Scientist: How does a binder grip a surface crowded with acidic side chains, where much of the nonpolar area lies on loops and helices exposed to water? The target is a bacterial nuclease A inhibitor-like protein, and the design is a 76-residue minibinder.

Target sequence: MNGIDQLKKSSEGLLWISEANYPFEIFTWDNTDILTSALVLKRAGYPPDTPIEVQTLDQFFAPATTEEDWHNEAEKAQVKQYQALEQTLSDCLTDIQVYRLGSTTIDIYIAGKTAEGTVAGLSTKVVET

Starting binder: GDVRVKVRREGGKLRVYVKADDASDDDIKRAVFYELLRYREFRRAYPFTLEVIRVDGERYLRFKSPNDELIRIYVN

Modelled complex:
């Protein structure tokens, strides 16, 4: 099973939670350009002066991947799903960064390099008003 | 038990109001945690702890974070 298939399986059915909830979408960019904020903006169809922030994979996932002592069985299972997704991303991609494009309705690109040297990962959206 | 959570951004602070009917301390923590996870301020305050405390016969949910001292939580 290739890494993209593993990402699809691990992300299926999960929502990223913000002021509005969005699913994860697979993306692949069929080139070997160096992964930069400029590349992400260009490939996402944004002007080069669009606000963009970068955070680590751990920073992005931490609230969803941390088990609490008050969690019930369903919540523990959900934490394990997010932990598995984060692990799959780390297993399938190198040099991962989380790119946050725009303001208010923010496009999220969890992007890294595949074994073939192309840029790929997951995208989602968050709403922050 | 029923727990309702309202979040307001006021003067650079995140104010959280909680109304709980026959809800356990864990029910309150659960409802607050997942509602707050929707907000950037909460995610930016990570890591943090939630603790139910009792002051003068009223319950409060104490939010402690080394990264944010501006969140106040009120429980009815």

Colleague: It has to pair those charges while covering the nonpolar patches. The structures and binding effects we discuss are all computed predictions, not experimental findings.

Scientist: The first round puts lysine in place of Arg30 and tyrosine in place of Phe33 in the binder's first helix, plus isoleucine in place of Arg40 in the following loop. Should I worry about binding?

Colleague: Yes, it is predicted to worsen. Originally, Arg30 and Phe33 lie against target Trp70, while Arg30 and Arg40 form salt bridges with target Glu75 and Glu128, respectively. The variant has no reliable placement, and the mutations can't be judged separately here. The start remains the working design.

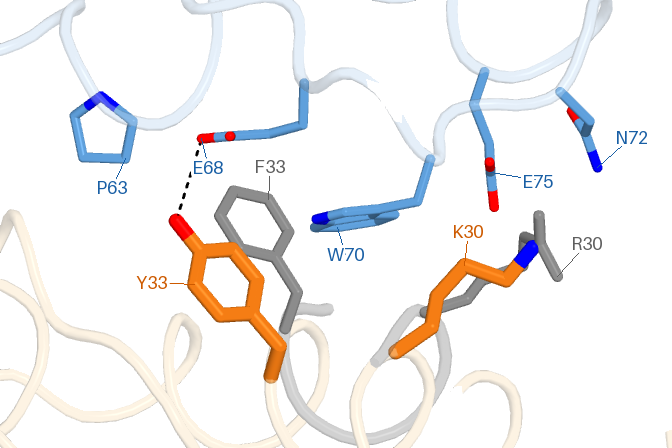
Lysine in place of Arg30 and tyrosine in place of Phe33, with old side chains gray, new ones orange, and target residues including Trp70 and Glu75 blue. These views use one predicted model apiece and draw its polar contacts as dashes; the discussion ignores those that don't recur across predictions.

Scientist: Evaluate glycine in place of Asp68, in a binder loop: better, worse or equivalent?

Colleague: Equivalent, by prediction, so it isn't kept. Neither residue steadily touches the target, though binder Phe33 and Tyr46 gain contacts with target Glu68.

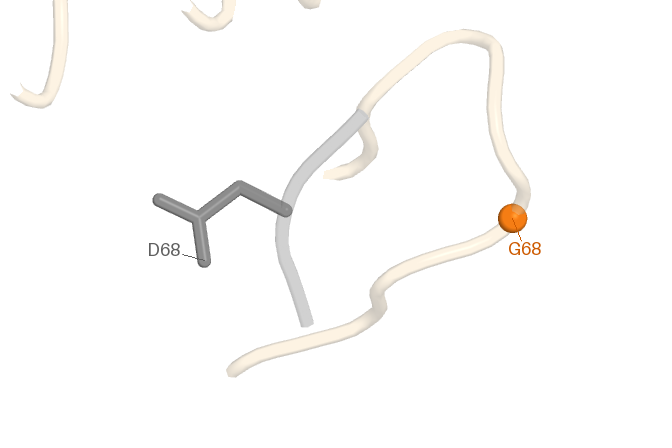
Glycine in place of Asp68, with the old binder overlaid on the new pose and no target residue close enough to draw.

Scientist: True or false: lysine in place of the binder's Phe33 changes binding very little.

Colleague: False; predicted binding deteriorates sharply. The phenyl ring rests against target Trp70, and with lysine no dependable complex emerges. A flexible, charged chain is probably a poor substitute for that aromatic surface.

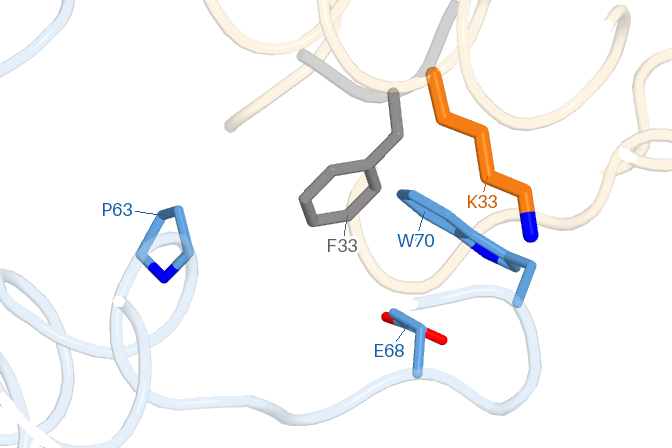
Lysine in place of Phe33, with target Pro63, Glu68 and Trp70.

Scientist: True or false: lysine in place of the binder's Arg30, alone this time, strengthens binding.

Colleague: False; modelled binding gets much weaker, with no convincing bound arrangement. Arginine packs against target Trp70, hydrogen-bonds to its backbone and pairs with target Glu75. Lysine keeps the charge, so arginine's flat, hydrogen-bonding guanidinium group seems to matter. The contacts don't explain why the first round, which includes this mutation, suffers less.

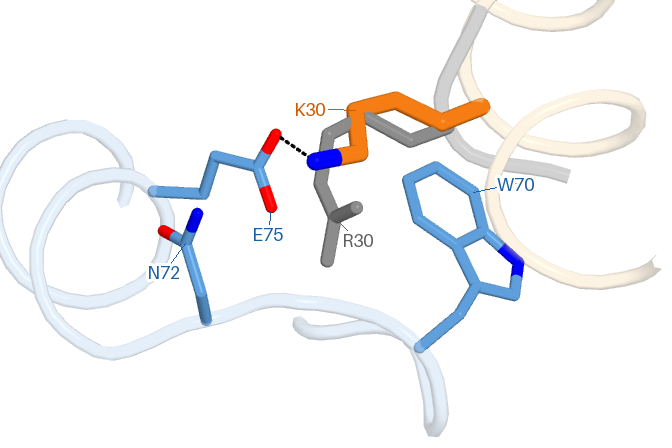
Lysine in place of Arg30, with target Trp70, Asn72 and Glu75.

Scientist: Take arginine in place of Lys29 and glutamine in place of Arg38 in the binder's helix, with leucine in place of loop residue Tyr46. Harmful or helpful?

Colleague: Very harmful, the prediction suggests. In the working design, Lys29 touches target Trp70, Arg38 hydrogen-bonds along target Ser18, Glu19 and Asn21, and Tyr46 covers target Ala62, Pro63 and Thr66. The variant can't be placed with confidence, and any of these mutations could be responsible.

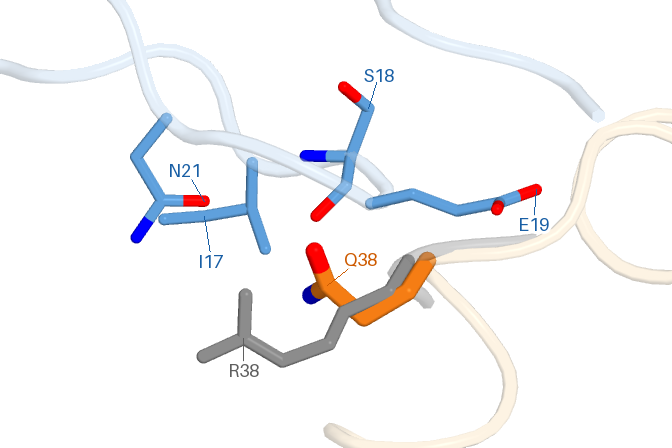
Glutamine in place of Arg38, overlaid on the earlier pose, with target Ile17, Ser18, Glu19 and Asn21.

Scientist: I'm worried that lysine in place of Tyr74, on the binder's fifth strand, might wreck binding. Should I be?

Colleague: No, it is expected to enhance it, and it joins the working design. Neither residue holds a target contact. Elsewhere, binder Arg38 gains a hydrogen bond to the backbone of target Glu19, and binder Tyr46 one to target Glu68. Extra positive charge may suit this acidic target, but that is an inference.

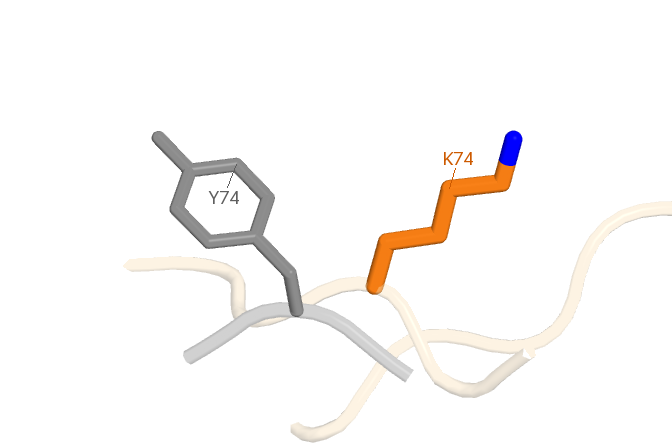
Lysine in place of Tyr74, with no target residue near enough to show.

Scientist: How do you rate leucine in place of Tyr39 and glutamate in place of Tyr46, both binder loop positions, with histidine in place of Arg72 on its fifth strand?

Colleague: A much worse binder, as modelled, with no trustworthy pose. Beforehand, Tyr39 leans on target Glu19, Tyr46 hydrogen-bonds to target Thr66 and Glu68, and Arg72 has no steady target partner. A new carboxylate near Glu68 could be repelled, though this round doesn't isolate that.

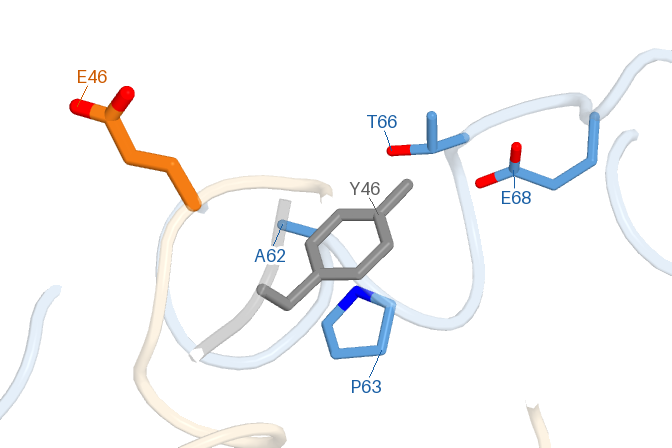
Glutamate in place of Tyr46, with target Ala62, Pro63, Thr66 and Glu68.

Scientist: True or false: tyrosine in place of Phe63, on the binder's fourth strand, makes little difference.

Colleague: False; computed binding deteriorates. Neither ring has a lasting contact with the target, so the contacts don't explain the cost of the added hydroxyl.

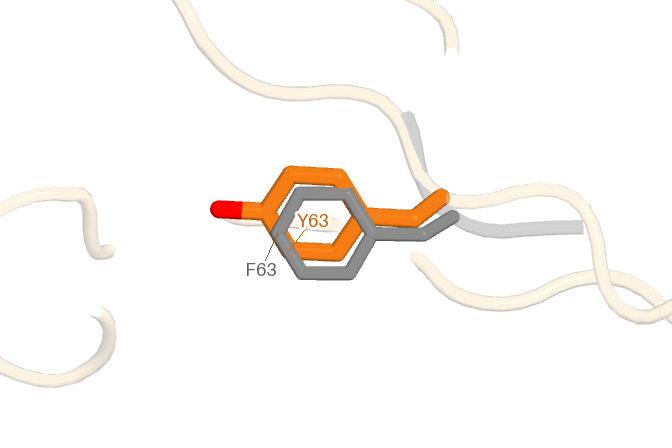
Tyrosine in place of Phe63, with no target residue within drawing range.

Scientist: True or false: binding strengthens with glutamine in place of Arg9 on the binder's first strand, plus aspartate in place of Phe33 and lysine in place of Tyr34 in its helix.

Colleague: False; it is predicted to get far weaker, and the binder's position becomes uncertain. Arg9 had paired with target Glu19 and held target Thr129, while both rings lay against target Trp70. Stripping that aromatic cover plausibly hurts, but so might losing the salt bridge.

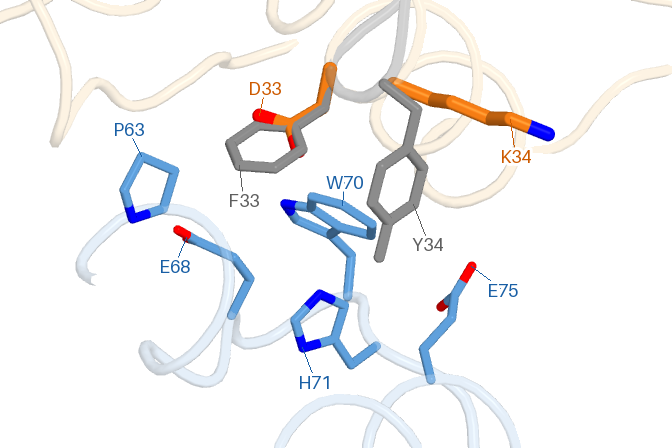
Lysine in place of Tyr34 and aspartate in place of Phe33, overlaid on the earlier pose, with target residues including Trp70, His71 and Glu75.

Scientist: Is glutamate in place of the binder's Arg30 harmful or helpful?

Colleague: Very harmful, according to the prediction. Glutamate still touches target Trp70 and Glu75, but the hydrogen bond to Trp70's backbone disappears, and the salt bridge with Glu75 gives way to neighbouring negative charges. Packing apparently can't offset that.

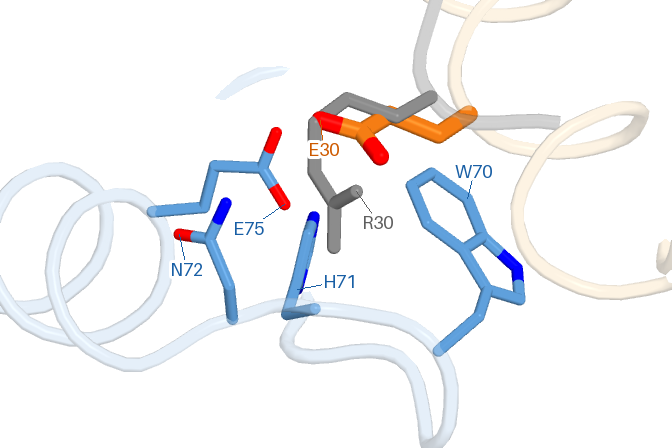
Glutamate in place of Arg30, with target Trp70, His71, Asn72 and Glu75.

Scientist: Should I worry about glutamate in place of Leu37, in the binder's helix?

Colleague: Yes, binding is predicted to worsen. Leucine sits against target Pro63, whereas glutamate meets target Ile17. Both are nonpolar, and likely poor company for a carboxylate. Binder Tyr34 also switches its hydrogen bond from target His71 to Glu75.

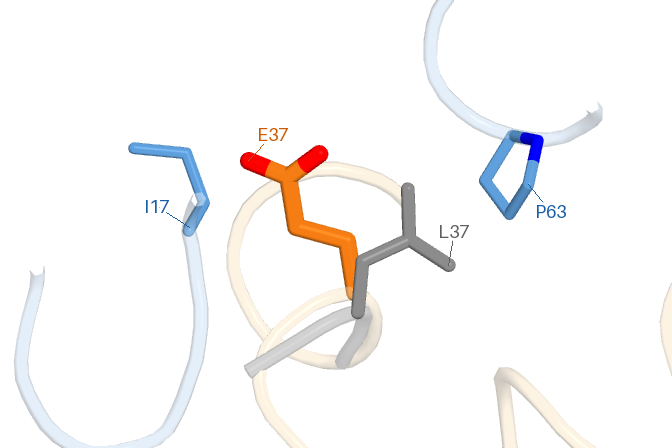
Glutamate in place of Leu37, with target Ile17 and Pro63.

Scientist: Evaluate arginine in place of the binder's Tyr39: better, worse or equivalent?

Colleague: A worse binder, in the model. Packing against target Glu19 is exchanged for a hydrogen bond to target Thr129. Binder Lys29 gains a salt bridge with target Asp69, but binder Arg9 loses its bridge with Glu19. Added positive charge doesn't seem to help everywhere.

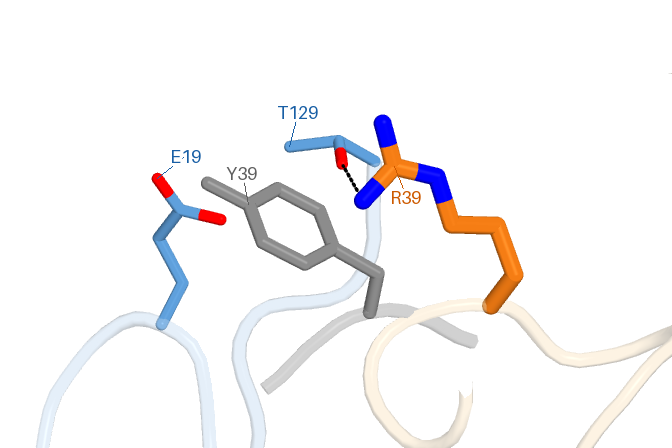
Arginine in place of Tyr39, with target Glu19 and Thr129.

Scientist: True or false: lysine in place of the binder's Arg40 hardly changes binding.

Colleague: False; predicted binding improves, and the working design now carries Lys40 and Lys74. Lysine stays against target Glu128 without arginine's salt bridge. However, neither it nor binder Arg43 now sits near target Arg100, so reduced repulsion may outweigh that loss.

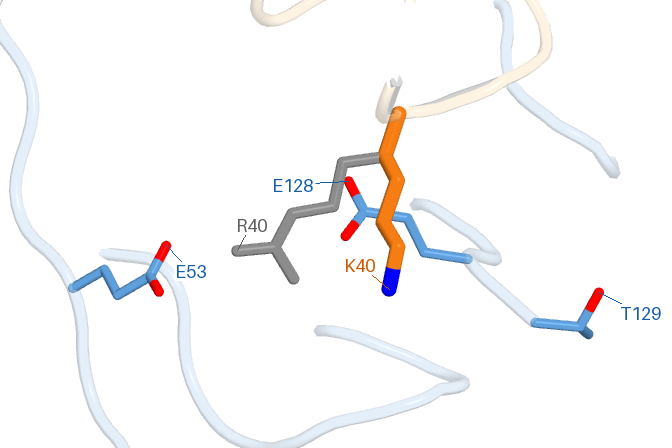
Lysine in place of Arg40, with target Glu53, Glu128 and Thr129.

Scientist: True or false: the binder holds more tightly with lysine in place of Tyr39, arginine in place of Lys40 and tyrosine in place of Phe63.

Colleague: True, modelled binding improves greatly, and all three enter the working design. Lys39 gives up tyrosine's contact with target Glu19 and only grazes target Glu128 and Thr129. The restored Arg40 lies against Glu128 and hydrogen-bonds to Thr129's backbone, while Tyr63 has no steady target contact. Binder Lys29 now pairs with target Asp69 and binder Leu37 meets target Ile17, though binder Arg9 loses its bridge to Glu19.

Tyr63 alone was unfavourable, and Arg40 previously did less well than lysine. The gain might come from Lys39 or from the combination; no round separates them.

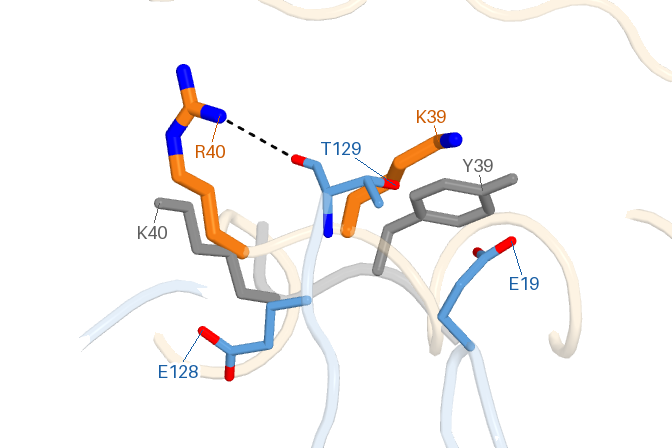
Arginine in place of Lys40 and lysine in place of Tyr39, with target Glu19, Glu128 and Thr129.

Scientist: Does asparagine in place of the binder's Arg30 harm or help?

Colleague: It harms predicted binding severely, leaving no credible docked structure. Asparagine can hydrogen-bond, but it is neutral and probably too short to span target Glu75 and the Trp70 backbone as arginine does.

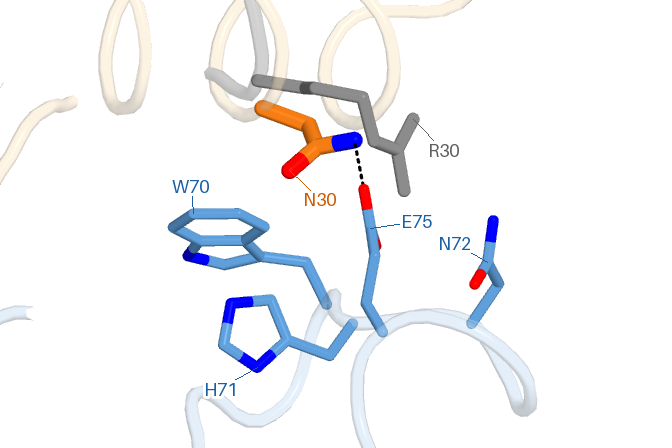
Asparagine in place of Arg30, with target Trp70, His71, Asn72 and Glu75.

Scientist: I'm worried methionine in place of the binder's Leu37 might spoil binding. Should I be?

Colleague: Yes, it is expected to worsen greatly. Methionine contacts target Pro63 instead of Ile17. Binder Phe42 loses its hold on Pro63, and binder Arg40 its bond to target Thr129, despite new polar contacts elsewhere. Leucine's branched shape may matter as well as its nonpolar character.

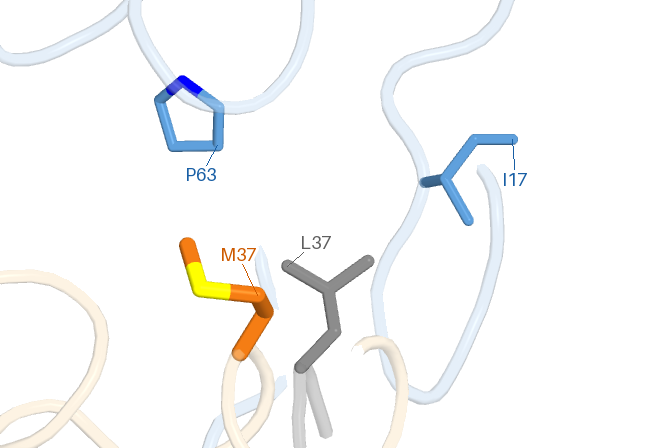
Methionine in place of Leu37, with target Ile17 and Pro63.

Scientist: Better, worse or equivalent: leucine in place of the binder's Arg30?

Colleague: Far worse, by prediction, and no pose is well supported. Leucine could in principle cover target Trp70, but its side chain offers neither arginine's hydrogen bond to that backbone nor its salt bridge with target Glu75.

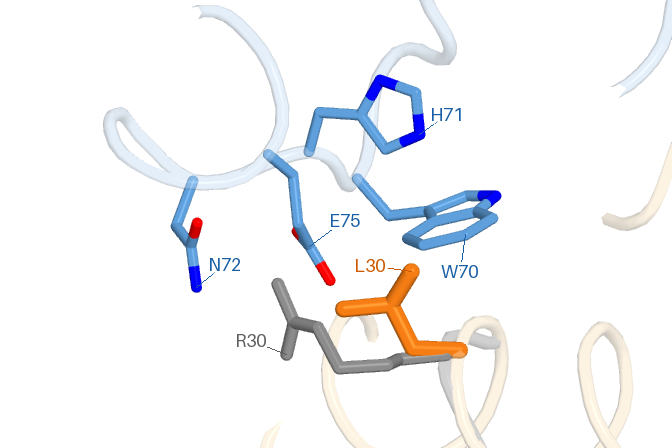
Leucine in place of Arg30, overlaid on the earlier pose, with target Trp70, His71, Asn72 and Glu75.

Scientist: Consider glutamate in place of Asp26 and glutamine in place of Arg38 in the binder's helix, with phenylalanine in place of its Tyr46. Harmful or helpful?

Colleague: Very harmful, as computed. Glu26 still touches target Trp70, without aspartate's closeness to target Asp69. Gln38 stays against target Glu19 but loses the salt bridge, and Phe46 covers target Ala62 and Pro63 but loses the hydrogen bond to Ala62's backbone. Those polar losses may be responsible, though neither is isolated.

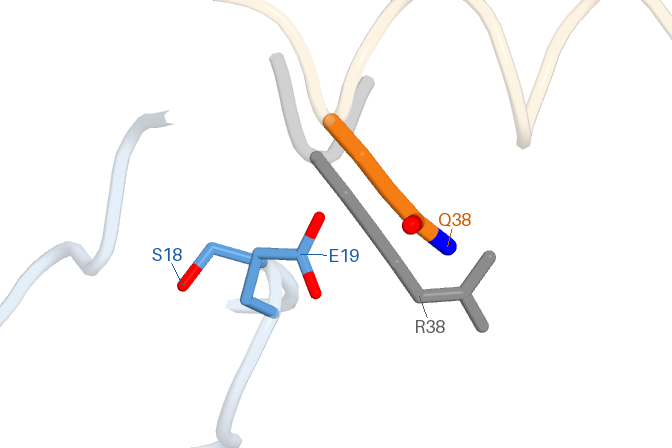
Glutamine in place of Arg38, with target Ser18 and Glu19.

Scientist: Which design comes out best overall?

Colleague: The one with lysine in place of Tyr39, tyrosine in place of Phe63 and lysine in place of Tyr74, with position 40 back to arginine. It is predicted to bind far better than the start, with a confidently modelled interface.

Final binder: GDVRVKVRREGGKLRVYVKADDASDDDIKRAVFYELLRKREFRRAYPFTLEVIRVDGERYLRYKSPNDELIRIKVN

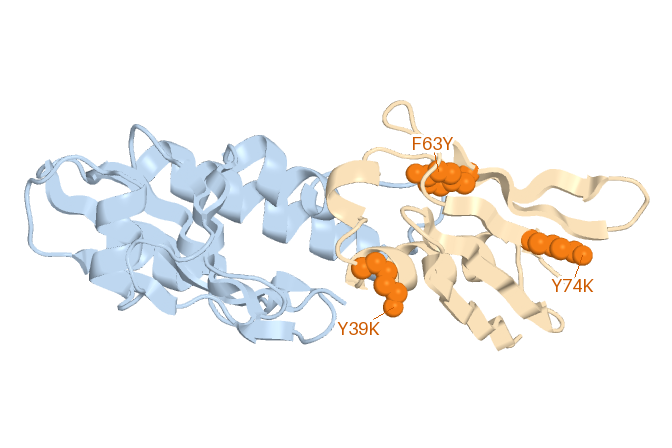
The whole final complex, with the target pale blue, the binder pale orange and side chains that differ from the start as orange spheres.

Scientist: So what does this target want from a binder?

Colleague: The predictions favour a helix that surrounds target Trp70, using binder Asp26, Lys29, Arg30, Phe33 and Tyr34. The clearest preference is arginine at 30, linking that tryptophan to target Glu75; lysine, glutamate, asparagine and leucine all fare far worse. They also favour an aromatic ring over lysine at 33, and leucine over glutamate or methionine at 37, beside target Ile17.

Around that core, binder Arg9, Arg38, Arg40 and Arg43 engage target Glu19, Glu53, Glu128 and Thr129, while binder Phe42 and Tyr46 cover target Pro63. Their individual importance is less certain. Avoid acidic side chains at 30 and 37, and don't assume that similar residues are interchangeable. Positions without target contacts can shift predicted binding too, and a mutation that hurts alone can belong to a favourable combination.